User: The target is a bacterial restriction endonuclease subunit S, possibly just one domain. How does the starting minibinder sit on it?

Target: MEQWKEYKLGDISNMKYGKLPPKQNNGSYPIWSGYRNVGFATTYNCRKGTIIVVARGVGGTGDVKISSEDCFLTNLSIAVELDNKICEPLYFYYKYKLSNLRYLDTGSAQSQITIDDLKRLSLKLPPLEEQKRITEILSSIDYKIELNRRINDNLMPTYYA

Starting design: MSEKSEELKEQYKETQEEFDKLSSEDGDFLKERKKQVRKEWKSQLKEKLGMSDEEIEKILKDV

The two are predicted to dock like this:
């Protein structure tokens, strides 16, 4: 029987706040400010496959995302670089995608989640091979859903006069 | 037309069968994820095929 183990997120990750966006937008790396693309940078601070936690801003604090490409994250978000020998990024994403981490927001007047808040998150994880098995099934399902949306919805742009 | 209709219904069944490979003991989030996926497929079956909730549930009962 495979054993589940309990971890603190701070013990199995390296976390960094995003940064103020650069003034120039003449690069190829998308700049993400929360959910908004606000330009393109010549450098990146977040690799494809990194867990992103929306840390503040209007709506979305506590949302857990996974980057689909190398990108520049602004200071509205925290990049969470997991120890891939312990936690599969896709497993973490699926674990928190629906429930999100909004309950970690301890801000009074302003929604905010800090790196210190995230470090104290307790999570139980199965062995890495079980994480991969679960994520393979879940991602296959998501892929089928996305394909059906595109085909059946005629992913054509909306035309406005 | 009927071929695309049957493909969508078959994908719905296959999706539920894939979830059956995952134990509820693999994590509480899987129970919630299964509800979300079932809701999404129901929405597609209603929108694309005009199915009622009762017709959709019959697909699941035949499993």
């Amino acid at each position: 029987m495979e054993q589940w183990k309990e971890y603190k997120l701070g013990d199995i990750s390296n976390m960094k706040y995003g940064k103020l966006p650069p003034k120039q937008n003449n690069g190829s790396y998308p700049i993400w400010s929360g959910y908004r693309n606000v330009g393109f940078a010549t450098t990146y601070n977040c690799r494809k496959g990194t867990i992103i936690v929306v840390a503040r801003g209007v709506g979305g604090t506590g949302d857990v995302k996974i980057s689909s490409e190398d990108c520049f994250l602004t200071n509205l978000s925290i990049a969470v670089e997991l120890d891939n020998k312990i936690c599969e990024p896709l497993y973490f994403y699926y674990k928190y995608k629906l429930s999100n981490l909004r309950y970690l927001d301890t801000g009074s007047a302003q929604s905010q989640i800090t790196i210190d808040d995230l470090k104290r998150l307790s999570l139980k994880l199965p062995p890495l091979e079980e994480q991969k098995r679960i994520t393979e099934i879940l991602s296959s399902i998501d892929y089928k859903i996305e394909l059906n949306r595109r085909i059946n919805d005629n992913l054509m742009p909306t035309y406005y006069a | 037309m009927s071929e695309k209709s049957e493909e969508l219904k078959e994908q719905y069944k296959e999706t539920q069968e894939e979830f059956d490979k995952l134990s509820s003991e693999d994590g509480d989030f899987l129970k919630e994820r299964k509800k979300q996926v079932r809701k999404e497929w129901k929405s597609q079956l209603k929108e694309k095929l005009g199915m009622s909730d009762e017709e959709i549930e019959k697909i699941l009962k035949d499993v």

Advisor: All structures and binding outcomes here come from a model, not from measurement. Two binder helices lie along the target helix carrying Ile134, Leu138, Ile141 and Ile145. The binder's second helix also reaches target Tyr91, Tyr94, Lys95 and Leu98, while its Glu18 and Glu40 form salt bridges with target Lys144 and Arg149.

User: What does Gln36Ile + Trp41Phe do?

Advisor: It is predicted to weaken binding. In the parent sequence's second helix, Gln36 touches target Leu98, and Trp41 covers target Lys144, Ile145 and Asn148. The variant cannot be placed reliably, and either mutation could be responsible.

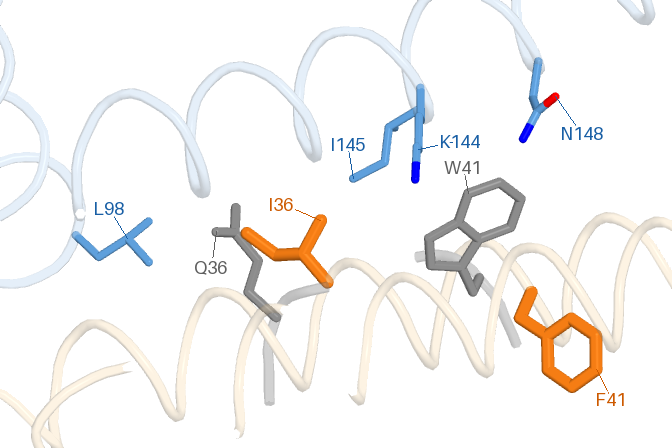
Gln36Ile + Trp41Phe near target Leu98 and Ile145, with old side chains gray, new ones orange and target residues blue. Only one of the repeated predictions is pictured each time, with dashes for its possible hydrogen bonds; the text follows the consensus of the predictions, so the two can differ.

User: And Phe19Ile?

Advisor: The predicted effect is positive, so this becomes the parent sequence. In the first helix, Phe19 touches target Leu138 and Ile141; isoleucine keeps only Ile141. Binder Arg33 gains contacts with both, although binder Asp26 loses its salt bridge to target Arg133. The smaller hydrophobic side chain may let its neighbors settle differently.

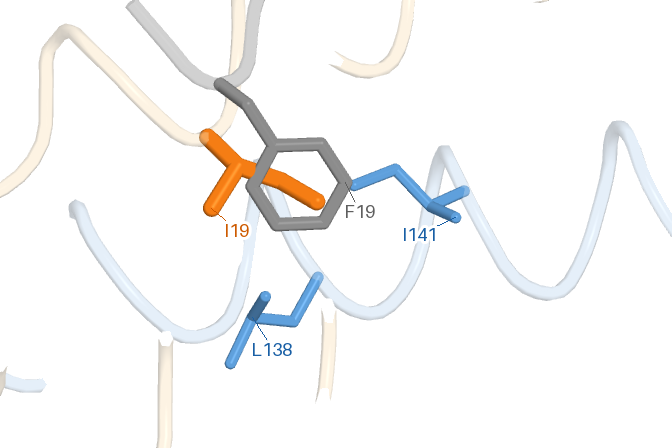
Phe19Ile beside target Leu138 and Ile141.

User: What about Gln11Ser + Lys48Ser?

Advisor: This pair is predicted to be strongly deleterious. Gln11 hydrogen-bonds to target Asn148, while Lys48 only grazes target Asn152. No dependable pose emerges. Serine may be too short to reach, but the two effects cannot be separated.

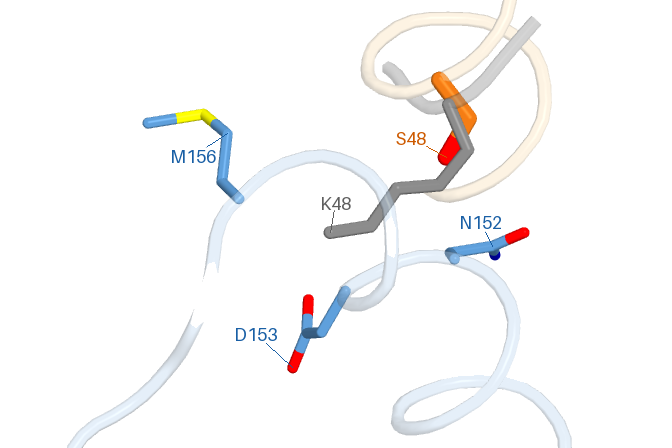
Lys48Ser near target Asn152 and Asp153.

User: How does Gln44Leu + Lys48Gln fare?

Advisor: It is predicted to strengthen binding greatly, and both mutations are kept. Late in the second helix, Leu44 rests on target Asn148 as glutamine did, and Gln48 makes fuller contact with target Asn152 than lysine did. Leucine may be easier to bury, and glutamine may suit an amide partner, but neither is tested alone.

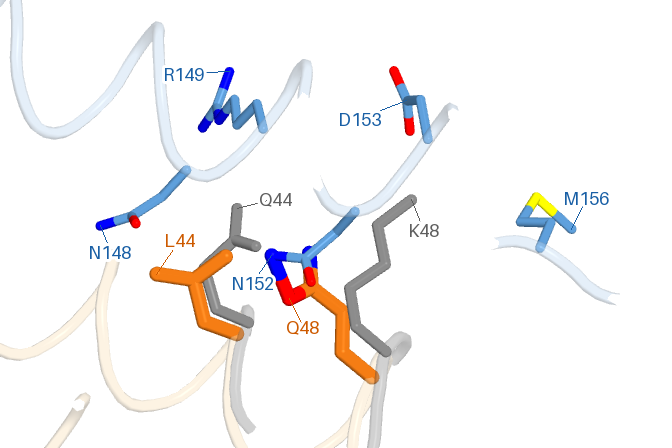
Gln44Leu + Lys48Gln beside target Asn148 and Asn152.

User: Leu22Phe + Glu40Ser?

Advisor: The predicted effect is strongly negative. Leu22 sits against target Ile134 and Ile137; Glu40 touches target Ile145 and pairs with Arg149. The variant's placement is uncertain. The ring could crowd the isoleucines, and serine cannot form the salt bridge, so either might matter.

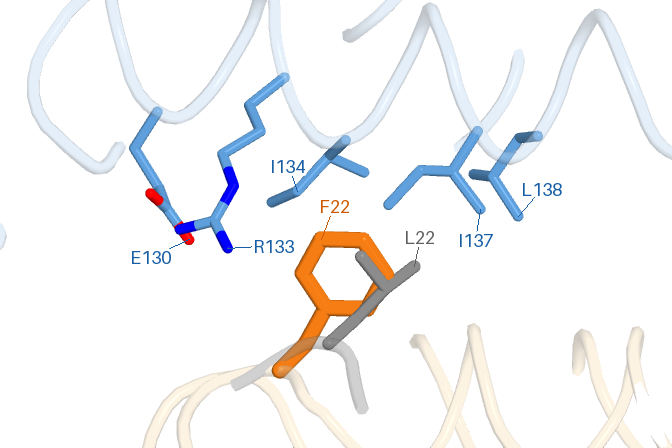
Leu22Phe near target Ile134 and Ile137.

User: What happens with Leu44Lys?

Advisor: Lysine is predicted to weaken binding sharply. Leucine lies against target Asn148, and its replacement leaves no credible pose. A positive charge is plausibly unwelcome in a stretch of target that includes Lys144 and Arg149.

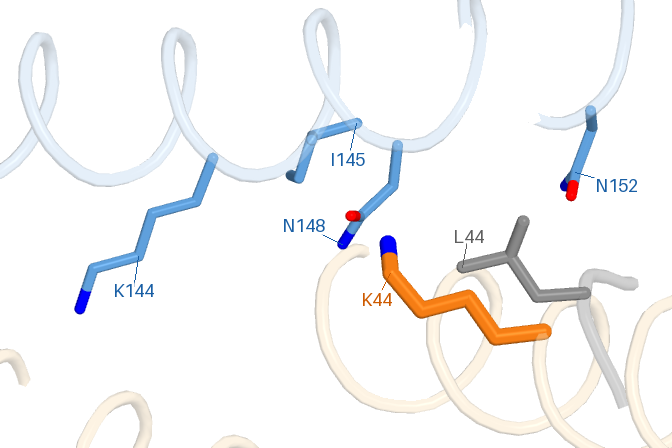
Leu44Lys near target Lys144 and Asn148.

User: And Glu18Trp?

Advisor: It is predicted to be highly deleterious. Glu18, in the first helix, forms a salt bridge with target Lys144; with tryptophan, the binder has no reliable placement. Losing the charge pair, adding bulk, or both could explain this.

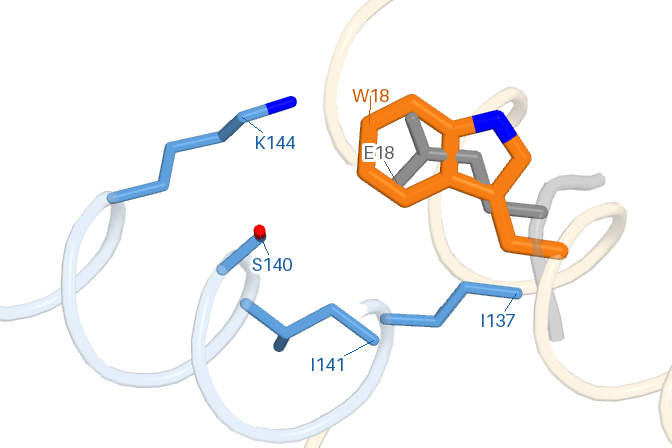
Glu18Trp near target Ile141 and Lys144.

User: What about Leu8Ile + Phe29Ile?

Advisor: Together they are predicted to weaken binding substantially. Leu8 just brushes target Asn148, whereas Phe29 nestles against target Tyr91, Tyr94 and Lys95. The new arrangement is unresolved. Phe29 has more contact to lose, though both new side chains are beta-branched and could strain their helices.

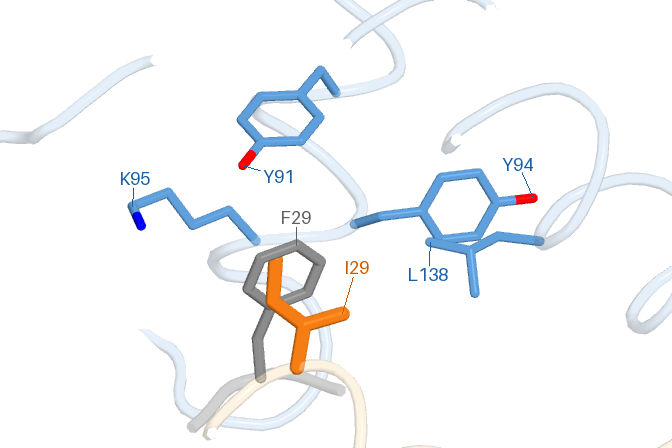
Phe29Ile near target Tyr91, Tyr94 and Lys95.

User: How does Thr15Ser do?

Advisor: Serine is predicted to be beneficial and joins the parent sequence. It touches target Ile141, as threonine did. Meanwhile, binder Arg33 loses contact with Ile141 and is no longer close to the like-charged target Lys97. Reduced repulsion might help, but the local contacts do not explain the gain.

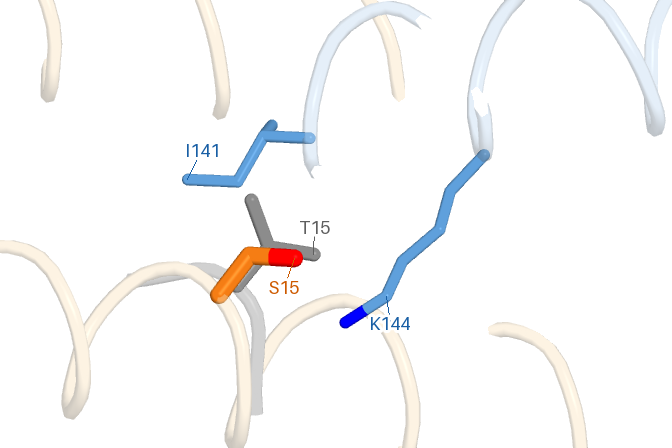
Thr15Ser beside target Ile141 and Lys144.

User: Gln11His + Phe29His?

Advisor: The predicted effect is markedly negative. The pair replaces both the hydrogen-bond partner of target Asn148 and the ring against target Tyr91, Tyr94 and Lys95, and no trustworthy pose results. Histidine may be too polar at 29 or poorly shaped at 11.

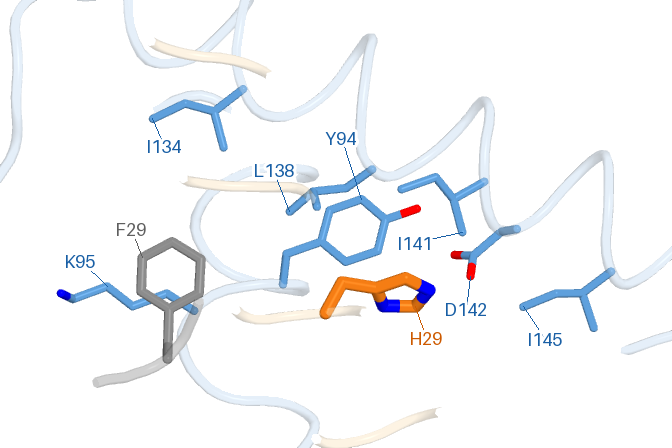
Phe29His near target Tyr94 and Lys95, with the variant overlaid on the parent's pose.

User: What does Ile19Tyr do?

Advisor: It is predicted to weaken binding greatly. Ile19 now touches both target Leu138 and Ile141, and so does tyrosine. Binder Leu44 gains target Ile145, while binder Arg33 loses Leu138. These shifts hardly explain the drop; a bulky ring with a hydroxyl may fit this hydrophobic surface poorly.

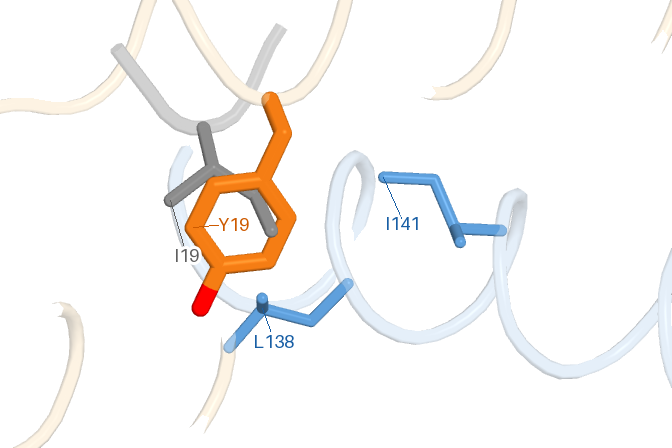
Ile19Tyr beside target Leu138 and Ile141.

User: And Glu32Met + Trp41Tyr?

Advisor: This variant is predicted to strengthen binding and becomes the parent sequence. Glu32 scarcely reaches target Leu98, whereas Met32 lies against both Leu98 and Ser99. Tyr41 keeps target Ile145 but gives up tryptophan's contacts with Ile141 and Lys144. Binder Val37 picks up Ile141, and binder Leu30 loses target Leu138. Methionine's nonpolar reach could help, though the credit cannot be divided.

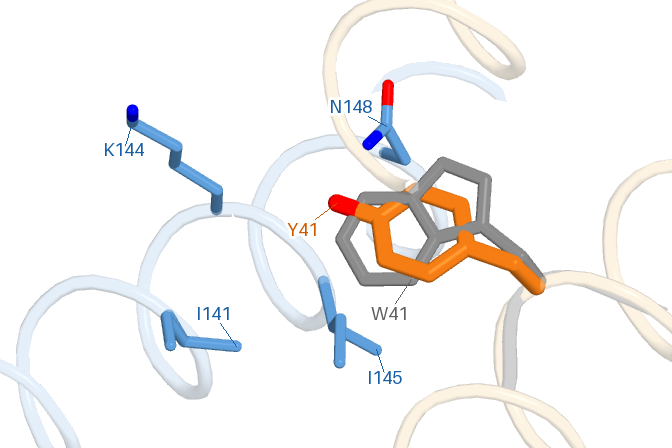
Trp41Tyr near target Ile141, Lys144 and Ile145.

User: What about Asp28Arg + Phe29Met?

Advisor: The combination is predicted to be severely deleterious. Position 28 has no consistent target contact before or after. Met29 retains target Lys95 but loses both tyrosines. The binder shifts, separating its Leu8, Ile19 and Ser24 from target Asn148, Leu138 and Trp4, respectively. This variant alone cannot show which mutation is responsible.

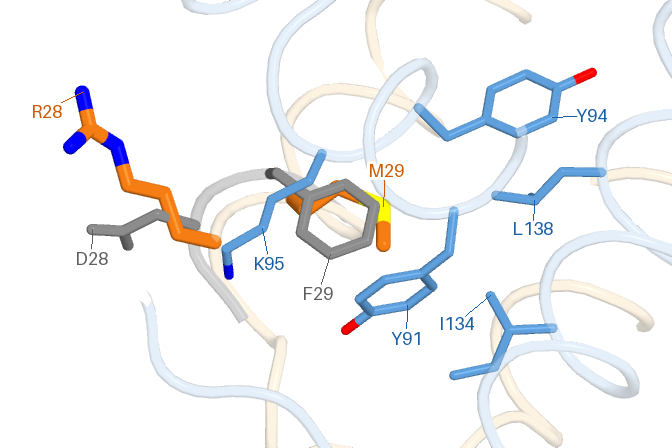
Asp28Arg + Phe29Met, with target Tyr91, Tyr94 and Lys95.

User: Ser24Asp?

Advisor: It is predicted to be neutral, so the parent sequence stays. In the loop between the helices, serine rests on target Trp4, while aspartate only skims it. That contact seems to matter little.

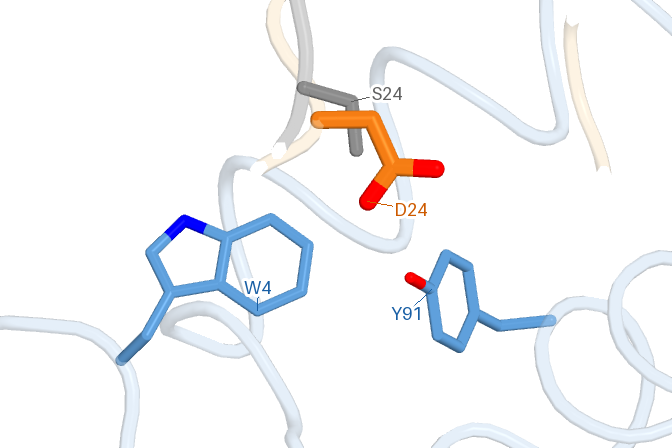
Ser24Asp near target Trp4 and Tyr91.

User: And Ser24Asp + Phe29Met?

Advisor: The predicted effect is again neutral, and neither mutation is kept. Asp24 touches target Trp4, and Met29 holds target Tyr94 and Lys95 while trading Tyr91 for Leu138. Position 29 therefore seems not to require a ring. The earlier drop probably involves Asp28Arg, alone or combined with methionine.

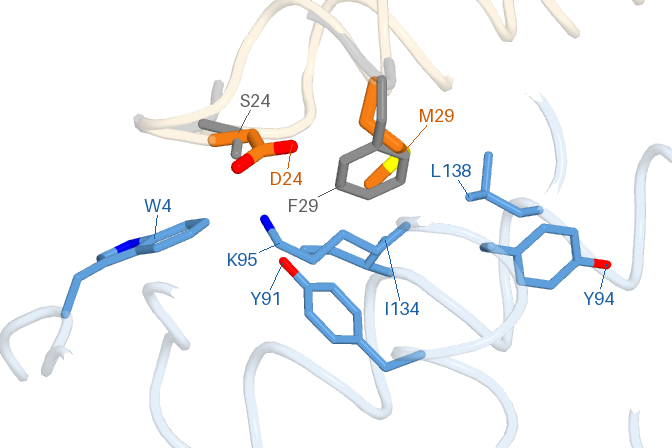
Ser24Asp + Phe29Met near target Trp4, Tyr94 and Leu138.

User: How does Ile19His + Gln36Glu fare?

Advisor: A large negative effect is predicted. Ile19 covers target Leu138 and Ile141, and Gln36 touches target Leu98; the variant finds no convincing pose. A polar ring and a new charge could each be costly beside these hydrophobic residues.

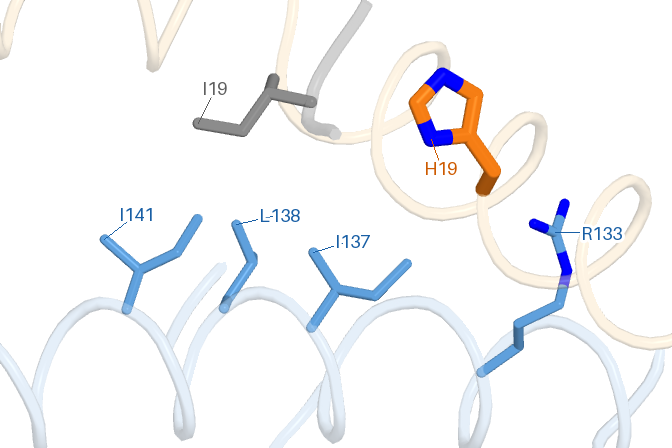
Ile19His near target Leu138 and Ile141, with the variant overlaid on the parent's pose.

User: Which design comes out best?

Advisor: The one carrying Thr15Ser + Phe19Ile + Glu32Met + Trp41Tyr + Gln44Leu + Lys48Gln. It is predicted to bind far more strongly than the start, with a confidently modelled interface.

Final design: MSEKSEELKEQYKESQEEIDKLSSEDGDFLKMRKKQVRKEYKSLLKEQLGMSDEEIEKILKDV

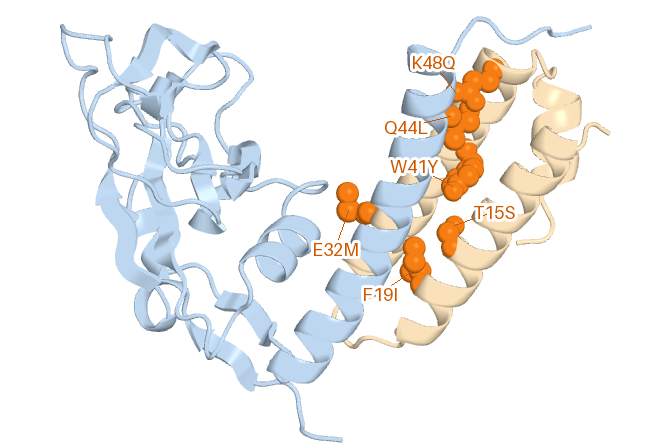
The final complex, with the target pale blue, the binder pale orange and side chains that differ from the start as orange spheres.

User: What does this target want from a binder?

Advisor: The predictions favor compact side chains along the target's hydrophobic helix: binder Ser15 and Val37 on Ile141, Ile19 on Leu138 and Ile141, and Leu22 on Ile134 and Ile137. Binder Phe29 covers the target's tyrosine patch, where methionine can also serve. Met32 on target Leu98 and Tyr41 on target Ile145 are favored as a pair, as are Leu44 and Gln48 near target Asn148 and Asn152.

Among polar contacts, the predictions support keeping binder Gln11 opposite target Asn148 and Glu40 opposite Arg149, though neither is changed alone. Glu18 also looks worth keeping, although its salt bridge to target Lys144 is absent from the final model.

They disfavor aromatic rings at binder position 19, tryptophan at 18 and lysine at 44. Arginine at 28, histidine at 19 or 29, isoleucine at 29 and replacements for Gln36 are suspect too, but that evidence comes only from paired mutations.